# Design review: a two-helix face against an Actinomycetes DUF2695 domain-containing protein

Target, a DUF2695 domain-containing protein from Actinomycetes: MDRELIENEAEQILLESSHALLTPKPGECLVCYVDRQFAEFGCDNTHRFAMAYRDHAAPRATALLQRLSVLGACCCDCEMFMNAFHPASRLWTGGYWQPGSDGYDTWVDAEPPARMPPCAGVRRGSVQPCANWDAAR

Starting minibinder, 67 residues: MRFSEREREEGNRKKEKAIRVMIRRLRRGGRVSRPILDFIFALLEYMQRNGYPPATELLAELRAIQQ

Modelled complex:
């Protein structure tokens, strides 16, 4: 086995993973970026991904963490999804009555999407969510 | 959460293999680019906090090389 080929492949895997995972994609909004980072790396009880987004995609947003705190995401990236943002209402299913086979109506609970659609995009430098998210406050 | 436990484990094993290749390269005096080295440290620290057993040993090994 050629050692150089093995090493080059490993380096490419890590380089591609680093770029794909740590860098905001072109037009990707703050919330979509943190969502996909969270799925891969989880929460470390800090705002590391929100800060990484600011540093790479929105460097002028120096008050970002302060704004997130006002929205209820004061301490870590995971609070963004608990308190500050949820999937846009148009993406939910259910929340209606349907006829049952026995003649009684059955309530179908409202459910969030199992998987978010691709980021709908934001302007360069924005820290706003894309159209796929609503602010909870 | 958004990924099944199996998908997460498979992704971790792929990244672990690549990290081990880079550590072997470093041990024999080879070079690893700064962006990749920074990513390896960040990834190993996350995997350690989340209880992926190989991460502790790999992080200690990498720190010893980079002292």
């Amino acid at each position: 086995m050629d050692r150089e080929l093995i090493e080059n492949e490993a380096e490419q895997i890590l380089l591609e993973s680093s770029h794909a995972l740590l860098t905001p994609k072109p037009g990707e909004c703050l919330v979509c970026y943190v969502d996909r980072q969270f799925a891969e790396f989880g929460c470390d009880n800090t705002h590391r991904f929100a800060m990484a987004y600011r540093d790479h995609a929105a460097p002028r947003a120096t008050a970002l963490l302060q704004r997130l705190s006002v929205l209820g995401a004061c301490c870590c990236d995971c609070e963004m999804f608990m308190n500050a943002f949820h999937p846009a209402s148009r993406l939910w299913t259910g929340g209606y009555w349907q006829p049952g086979s026995d003649g009684y109506d059955t309530w179908v609970d409202a459910e969030p999407p199992a998987r978010m659609p691709p980021c709908a995009g934001v302007r360069r430098g924005s820290v706003q969510p894309c159209a796929n998210w609503d602010a909870a406050r | 959460m958004r990924f099944s436990e199996r998908e997460r484990e498979e992704g971790n094993r792929k990244k672990e293999k690549a990290i081990r290749v880079m550590i072997r390269r470093l041990r024999r005096g080879g070079r690893v680019s700064r962006p990749i080295l920074d990513f390896i440290f960040a990834l190993l620290e996350y995997m350690q906090r989340n209880g992926y057993p190989p991460a502790t040993e790999l992080l200690a090994e990498l720190r010893a090389i980079q002292q």

Nobody has measured binding here; the structures and the effects described below all come from a structure prediction model.

## The E40 and F41 contacts

The first mutant combined M1N + Y46R. M1, in the N-terminal loop, had no lasting contact with the target. Y46, in helix 2, packed on the target's E40, F41 and G42, and its side chain hydrogen-bonded to the backbone of F41 and G42. Together the substitutions were expected to enhance affinity, and both were carried into the baseline. N1 still touched nothing steadily, while R46 formed a salt bridge with E40 and packed on F41. Pairing opposite charges may have offset the lost hydrogen bonds, but the contacts do not fully explain the gain.

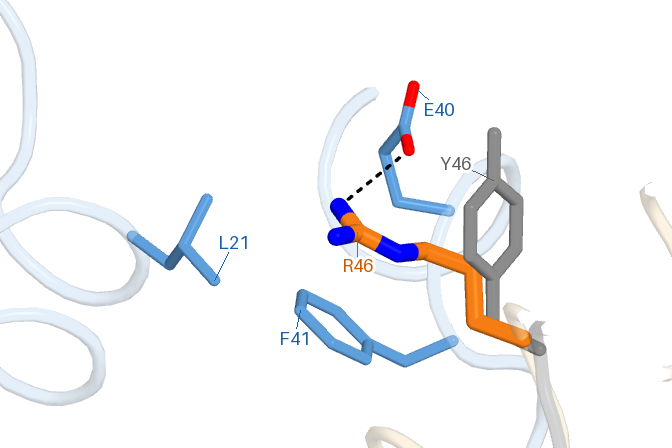
Y46R near target residues L21, E40 and F41, with the old side chain gray, the new one orange, the target's residues blue, and the old binder laid onto the new pose. These views use one predicted model apiece and draw its polar contacts as dashes; a bond that most other predictions lack is treated as absent in the text.

The next mutant carried R25Q + R49Y. In helix 1, R25 packed on the target's E7 and formed salt bridges with E7 and E11. In helix 2, R49 packed on F41, and its side chain hydrogen-bonded to the backbone of E40 and F41. The pair was expected to hurt badly, so the baseline stood. The model gave no reliable placement for either new side chain. Neutral Q25 could not have kept the charge pairing with E7 and E11, though the share of the loss due to each substitution is unknown.

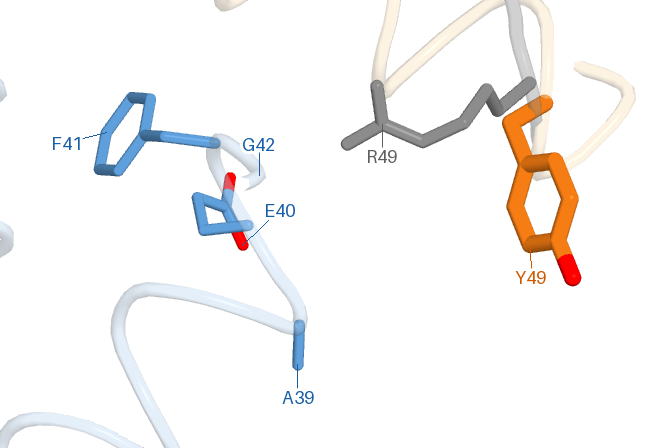
R49Y near target residues A39, E40, F41 and G42.

I36K + R49I followed. I36, in helix 2, packed on the target's E11, L14 and L15; R49 held the backbone of E40 and F41 as before. This mutant was expected to reduce affinity, and the baseline was kept. Its pose was too uncertain for new contacts to be read. A likely problem is a charged lysine facing L14 and L15, while isoleucine at 49 cannot make the arginine's side-chain hydrogen bonds.

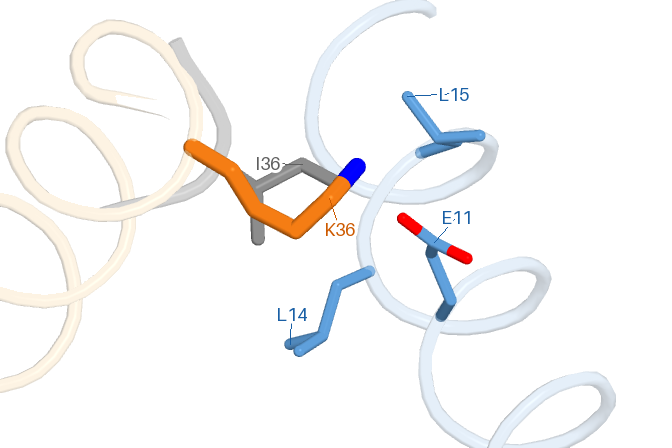
I36K near target residues E11, L14 and L15, with the variant laid onto the earlier design's pose.

A18K + R46Y paired a helix 1 substitution with a return to the starting residue at 46. A18 packed on the target's A10, I13 and L14, and R46 had its salt bridge with E40 and its packing on F41. The combination was expected to hurt severely and was dropped. Again, the model did not settle on a dependable arrangement. Lysine is much larger than alanine and carries a charge, which probably suits the nonpolar surroundings of A18 poorly.

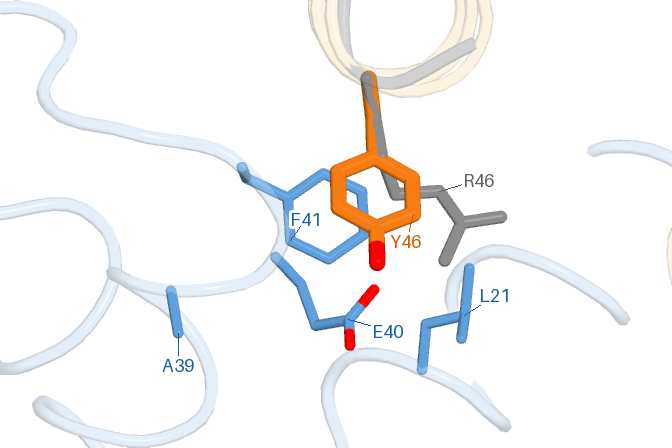
R46Y near target residues L21, A39, E40 and F41, with the variant laid onto the earlier design's pose.

## From R3 and E7 across to L22

I19F + R28K changed two positions in helix 1. I19 made only a glancing contact with the target's L14. R28 packed on R3, despite the like charge, and formed a salt bridge with E7. A large loss of affinity was expected, leaving the baseline unchanged. No trustworthy contacts were predicted for F19 or K28. Lysine keeps the positive charge of arginine, so charge alone does not account for the drop, and the contacts offer no firm reason.

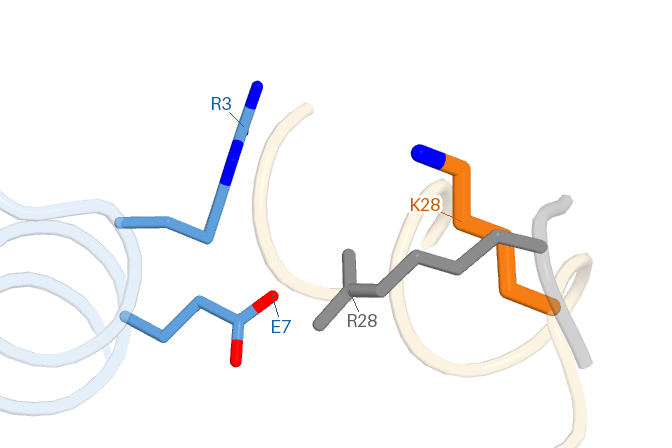
R28K near target residues R3 and E7.

K15L + A42M came next. K15, in helix 1, packed on the target's S17, while A42, in helix 2, lightly touched F41 and R48. This mutant was expected to enhance affinity strongly, and both substitutions joined the baseline. L15 made only light contacts with I13, L14 and S17, but M42 packed on L22 and F41. The longer, nonpolar methionine plausibly covered those two residues better than alanine could, although the pair does not isolate its contribution.

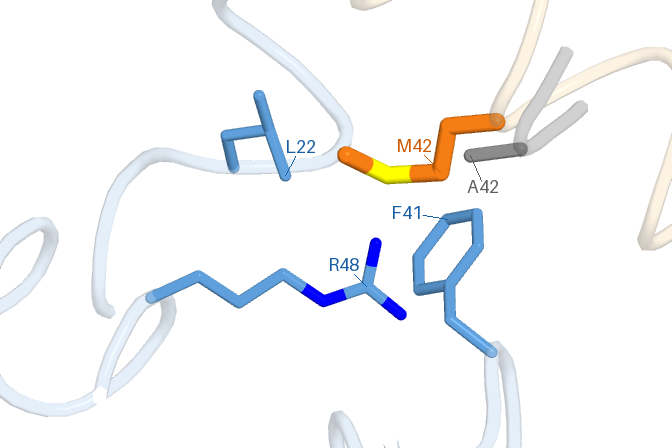
A42M near target residues L22, F41 and R48.

## The L14 to L21 stretch and its flanks

R28D + F39R altered both helices. R28 still packed on the target's R3 and paired with E7; F39, in helix 2, packed on L14, S17, S18 and L21. The mutant was expected to hurt, so neither substitution was kept. D28 formed a salt bridge with R3 in place of the one with E7. R39 packed on L15 and S18 and hydrogen-bonded to S18, but lost the contacts with L14 and L21. A charged side chain is probably a poor replacement for an aromatic one beside those leucines.

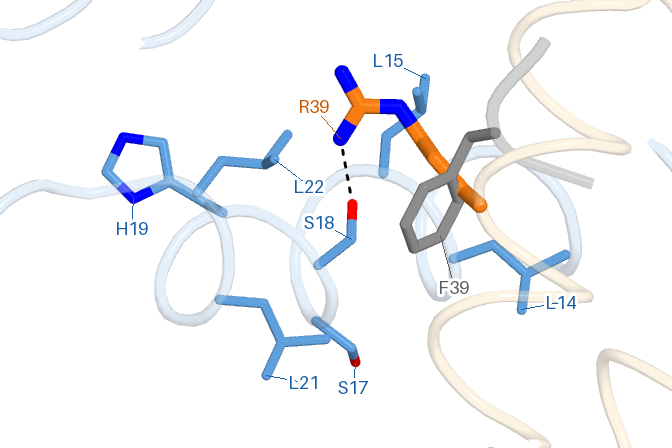
F39R near target residues L14, L15, S17, S18, H19, L21 and L22.

In F39M + R49Q, the same F39 contacts were at stake, along with R49's packing on the target's F41 and hydrogen bonds to the backbone of E40 and F41. Affinity was expected to fall, and the baseline held. M39 packed on L15 and S18, Q49 only grazed E40, and the neighboring I36 lost its packing on E11 and L14. New contacts from M22, M42 and L43 evidently did not compensate. The loss of arginine's charge and hydrogen bonds may have contributed.

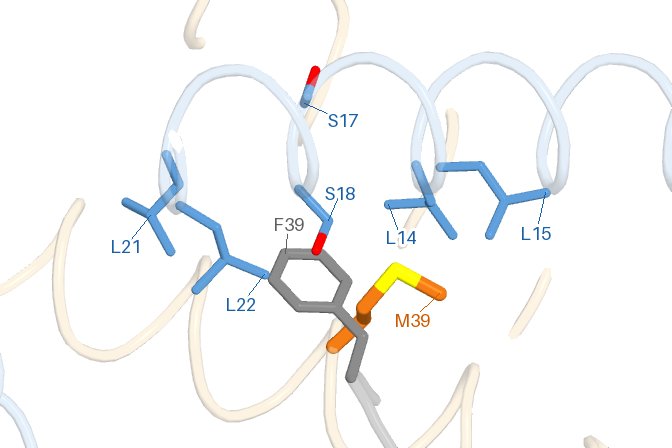
F39M near target residues L14, L15, S17, S18, L21 and L22.

R25P + R46K replaced two arginines. R25 packed on and paired with the target's E7, and R46 packed on E40 and F41 with a salt bridge to E40. The mutant was expected to hurt badly and was set aside. K46 kept the salt bridge and the F41 packing, but P25 had no steady contact, and nearby M22 and R28 lost their packing on E7 and R3. Proline tends to disrupt a helix, so P25 is the likelier cause, though the pair does not prove it.

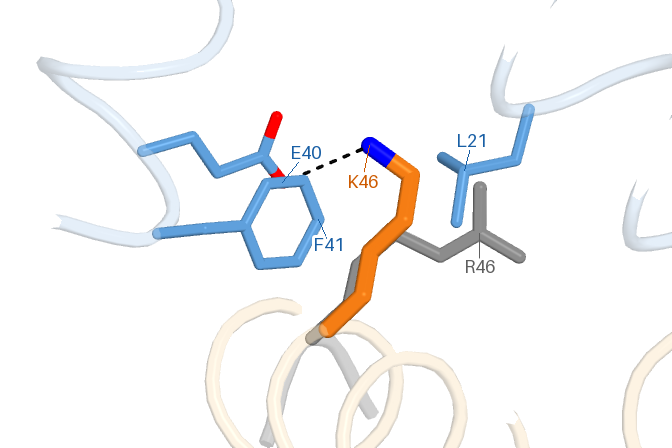
R46K near target residues L21, E40 and F41, with the old binder laid onto the new pose.

V21T + F39L followed. V21, in helix 1, packed on the target's I6, E7 and A10; F39 had its usual four partners, L14, S17, S18 and L21. The pair was expected to reduce affinity, and the baseline stayed put. T21 kept all three contacts, whereas L39 packed only on L14 and S18. R49 also lost its hydrogen bond to the backbone of F41. Leucine's smaller, non-aromatic side chain may simply cover less of this surface.

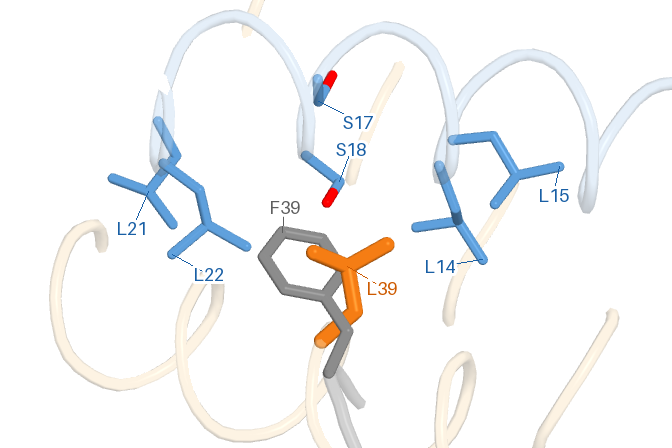
F39L near target residues L14, L15, S17, S18, L21 and L22.

## From F41 and L22 back to S18

M42L + R46Y changed two helix 2 neighbors of the target's F41. M42 packed on L22 and F41, and R46 packed on E40 and F41 while pairing with E40. Little change in affinity was expected, so the baseline was retained. L42 packed on F41, R48 and F49 instead of L22, and Y46 hydrogen-bonded to E40 while packing on E40 and F41. Both positions kept substantial contact by different means, which may be why the effect was neutral.

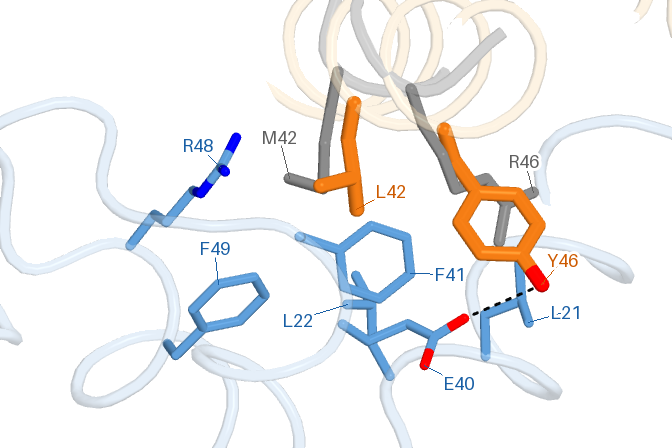
M42L and R46Y near target residues L21, L22, E40, F41, R48 and F49.

F39L + R49K again removed F39, with its packing on the target's L14, S17, S18 and L21, and also R49, with its hydrogen bonds to the backbone of E40 and F41. It was expected to hurt, and the baseline remained. L39 packed on L14 and S18, and K49 formed a salt bridge with E40 but no longer held the backbone. Keeping the positive charge at 49 was apparently not enough to rescue the pair.

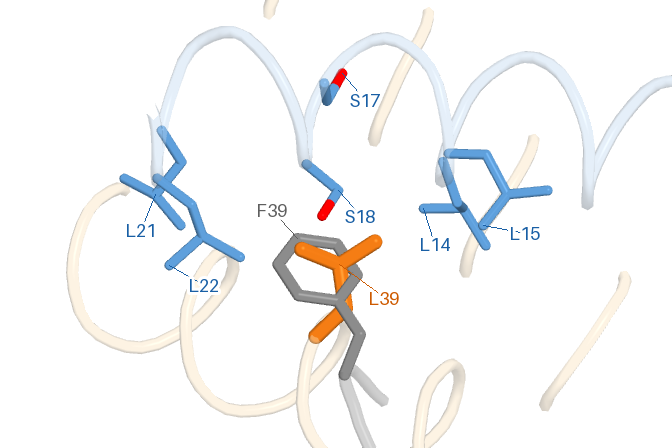
F39L, from the mutant that also carried R49K, near target residues L14, L15, S17, S18, L21 and L22.

L15A + F39L tested leucine at 39 with a smaller residue in helix 1. L15 lightly touched the target's I13, L14 and S17, and F39 packed on the same four residues as before. The mutant was expected to reduce affinity and was not adopted. A15 touched only L14 and S17, both lightly, while L39 packed on S18 alone. I36 also lost E11 and L14. Less nonpolar bulk at both sites is a reasonable explanation.

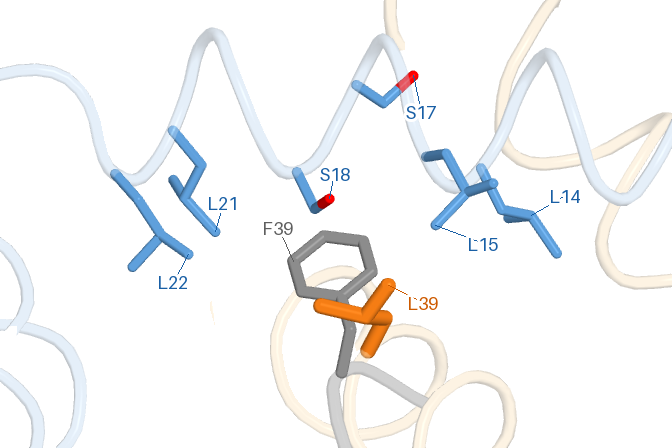
F39L, from the mutant that also carried L15A, near target residues L14, L15, S17, S18, L21 and L22.

V21M + F39I put different nonpolar side chains at two positions. V21 packed on the target's I6, E7 and A10, and F39 on L14, S17, S18 and L21. Affinity was expected to stay about level, so the baseline did not change. M21 packed on I6 and A10, and I39 on L14, L15 and S18. Both sites remained nonpolar, but the contacts do not clearly explain why this pair held up when those with L39 did not.

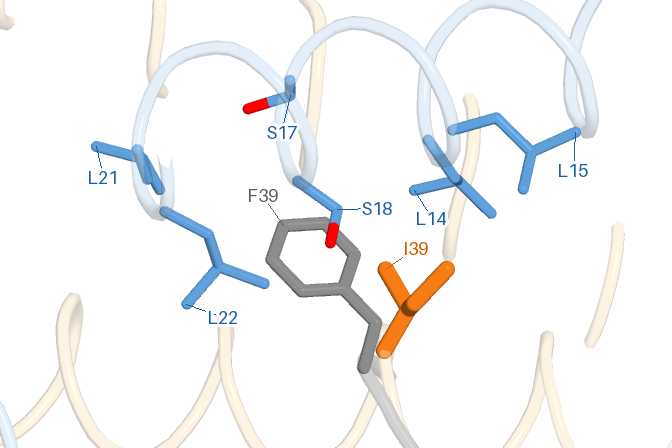
F39I near target residues L14, L15, S17, S18, L21 and L22.

## Helix 2 against L14, L22 and E40, and helix 1 against E7

M42Q + L43Y substituted adjacent helix 2 residues. M42 packed on the target's L22 and F41, while L43 only brushed L14 and L21. The mutant was expected to hurt, and the baseline was kept. Y43 gained packing on L21, but Q42 was reduced to light contact with L22, F41 and R48. Polar glutamine is probably less at home than methionine beside leucine and phenylalanine.

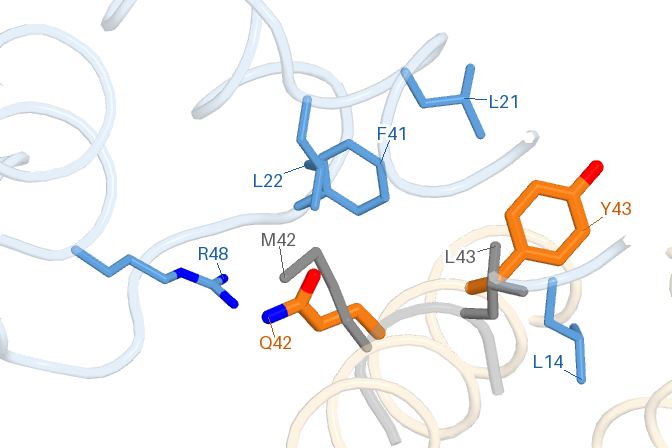
M42Q and L43Y near target residues L14, L21, L22, F41 and R48.

I36L + R46Y followed. I36 packed on the target's E11, L14 and L15, and R46 packed on E40 and F41 with its salt bridge to E40. This pair was expected to help, and both substitutions entered the baseline. L36 kept the same three partners, and Y46 hydrogen-bonded to E40 while packing on E40 and F41. I19 now packed on L14, an added nonpolar contact that may have contributed. R46Y had been neutral alongside M42L, so the tyrosine cannot be credited alone.

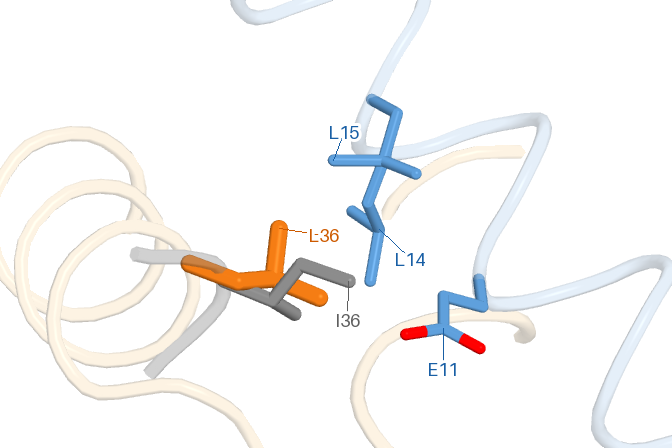
I36L near target residues E11, L14 and L15.

K14I + R25K returned to helix 1. K14 packed on the target's I13, and R25 packed on E7 with salt bridges to E7 and E11. The mutant was expected to leave affinity about the same, so the baseline was unchanged. I14 still packed on I13, and K25 still packed on E7 but made no salt bridge. A nonpolar residue against I13 may have offset that loss.

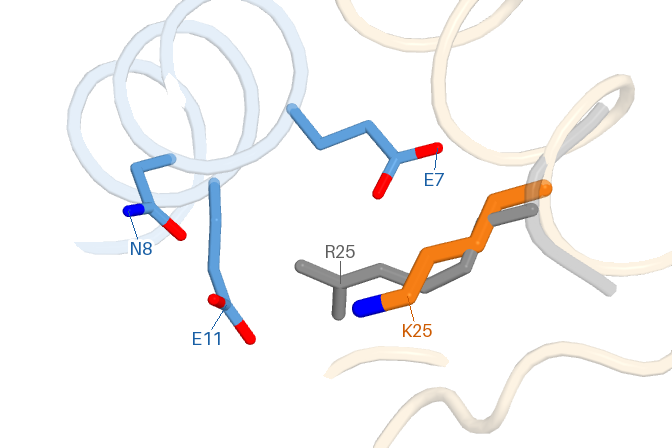
R25K near target residues E7, N8 and E11.

## What this target wants from a binder

The best design overall was the I36L + R46Y mutant, which differed from the start by M1N, K15L, I36L and A42M, with Y46 restored. It was expected to bind far more strongly than the starting design.

Final design: NRFSEREREEGNRKLEKAIRVMIRRLRRGGRVSRPLLDFIFMLLEYMQRNGYPPATELLAELRAIQQ

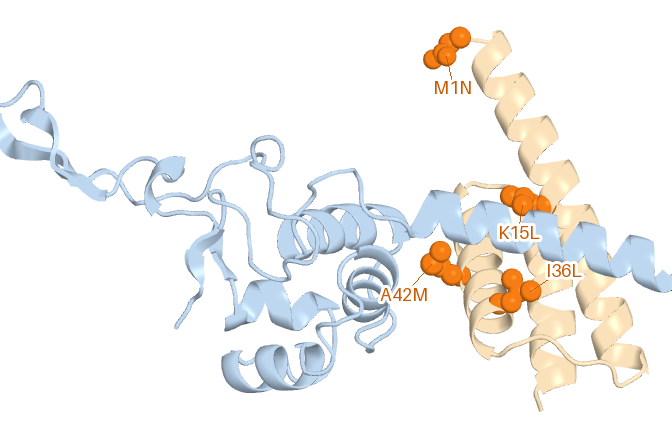
The whole final complex, with the target pale blue, the binder pale orange, and the side chains that differ from the start shown as orange spheres.

The predictions favor a nonpolar strip from two binder helices. A18 should stay small against the target's A10, I13 and L14. V21 suits I6 and A10, and position 36 wants isoleucine or leucine against L14 and L15. Phenylalanine is the safest choice at 39: arginine, methionine and leucine all appeared in weaker pairs, while isoleucine was neutral in its one test. Position 42 favors methionine or leucine near F41, and glutamine looks risky.

Around that strip, charge and hydrogen bonding matter. A positive residue at 25 suits E7 and E11; arginine pairs with both, lysine was tolerated alongside K14I, and glutamine and proline came with large losses. R49 is best kept for its hold on the backbone of E40 and F41, since every mutant that replaced it was expected to be weaker. Position 46 accepts arginine or tyrosine, both of which can engage E40 and F41. R28 also merits caution, as both mutants that changed it were expected to lose affinity.

Above all, the predictions advise against placing charge beside L14 and L15 or proline within helix 1. Because every mutant carried two substitutions, these remain leanings, and single substitutions at 39, 42 and 49 would be the most informative next comparisons.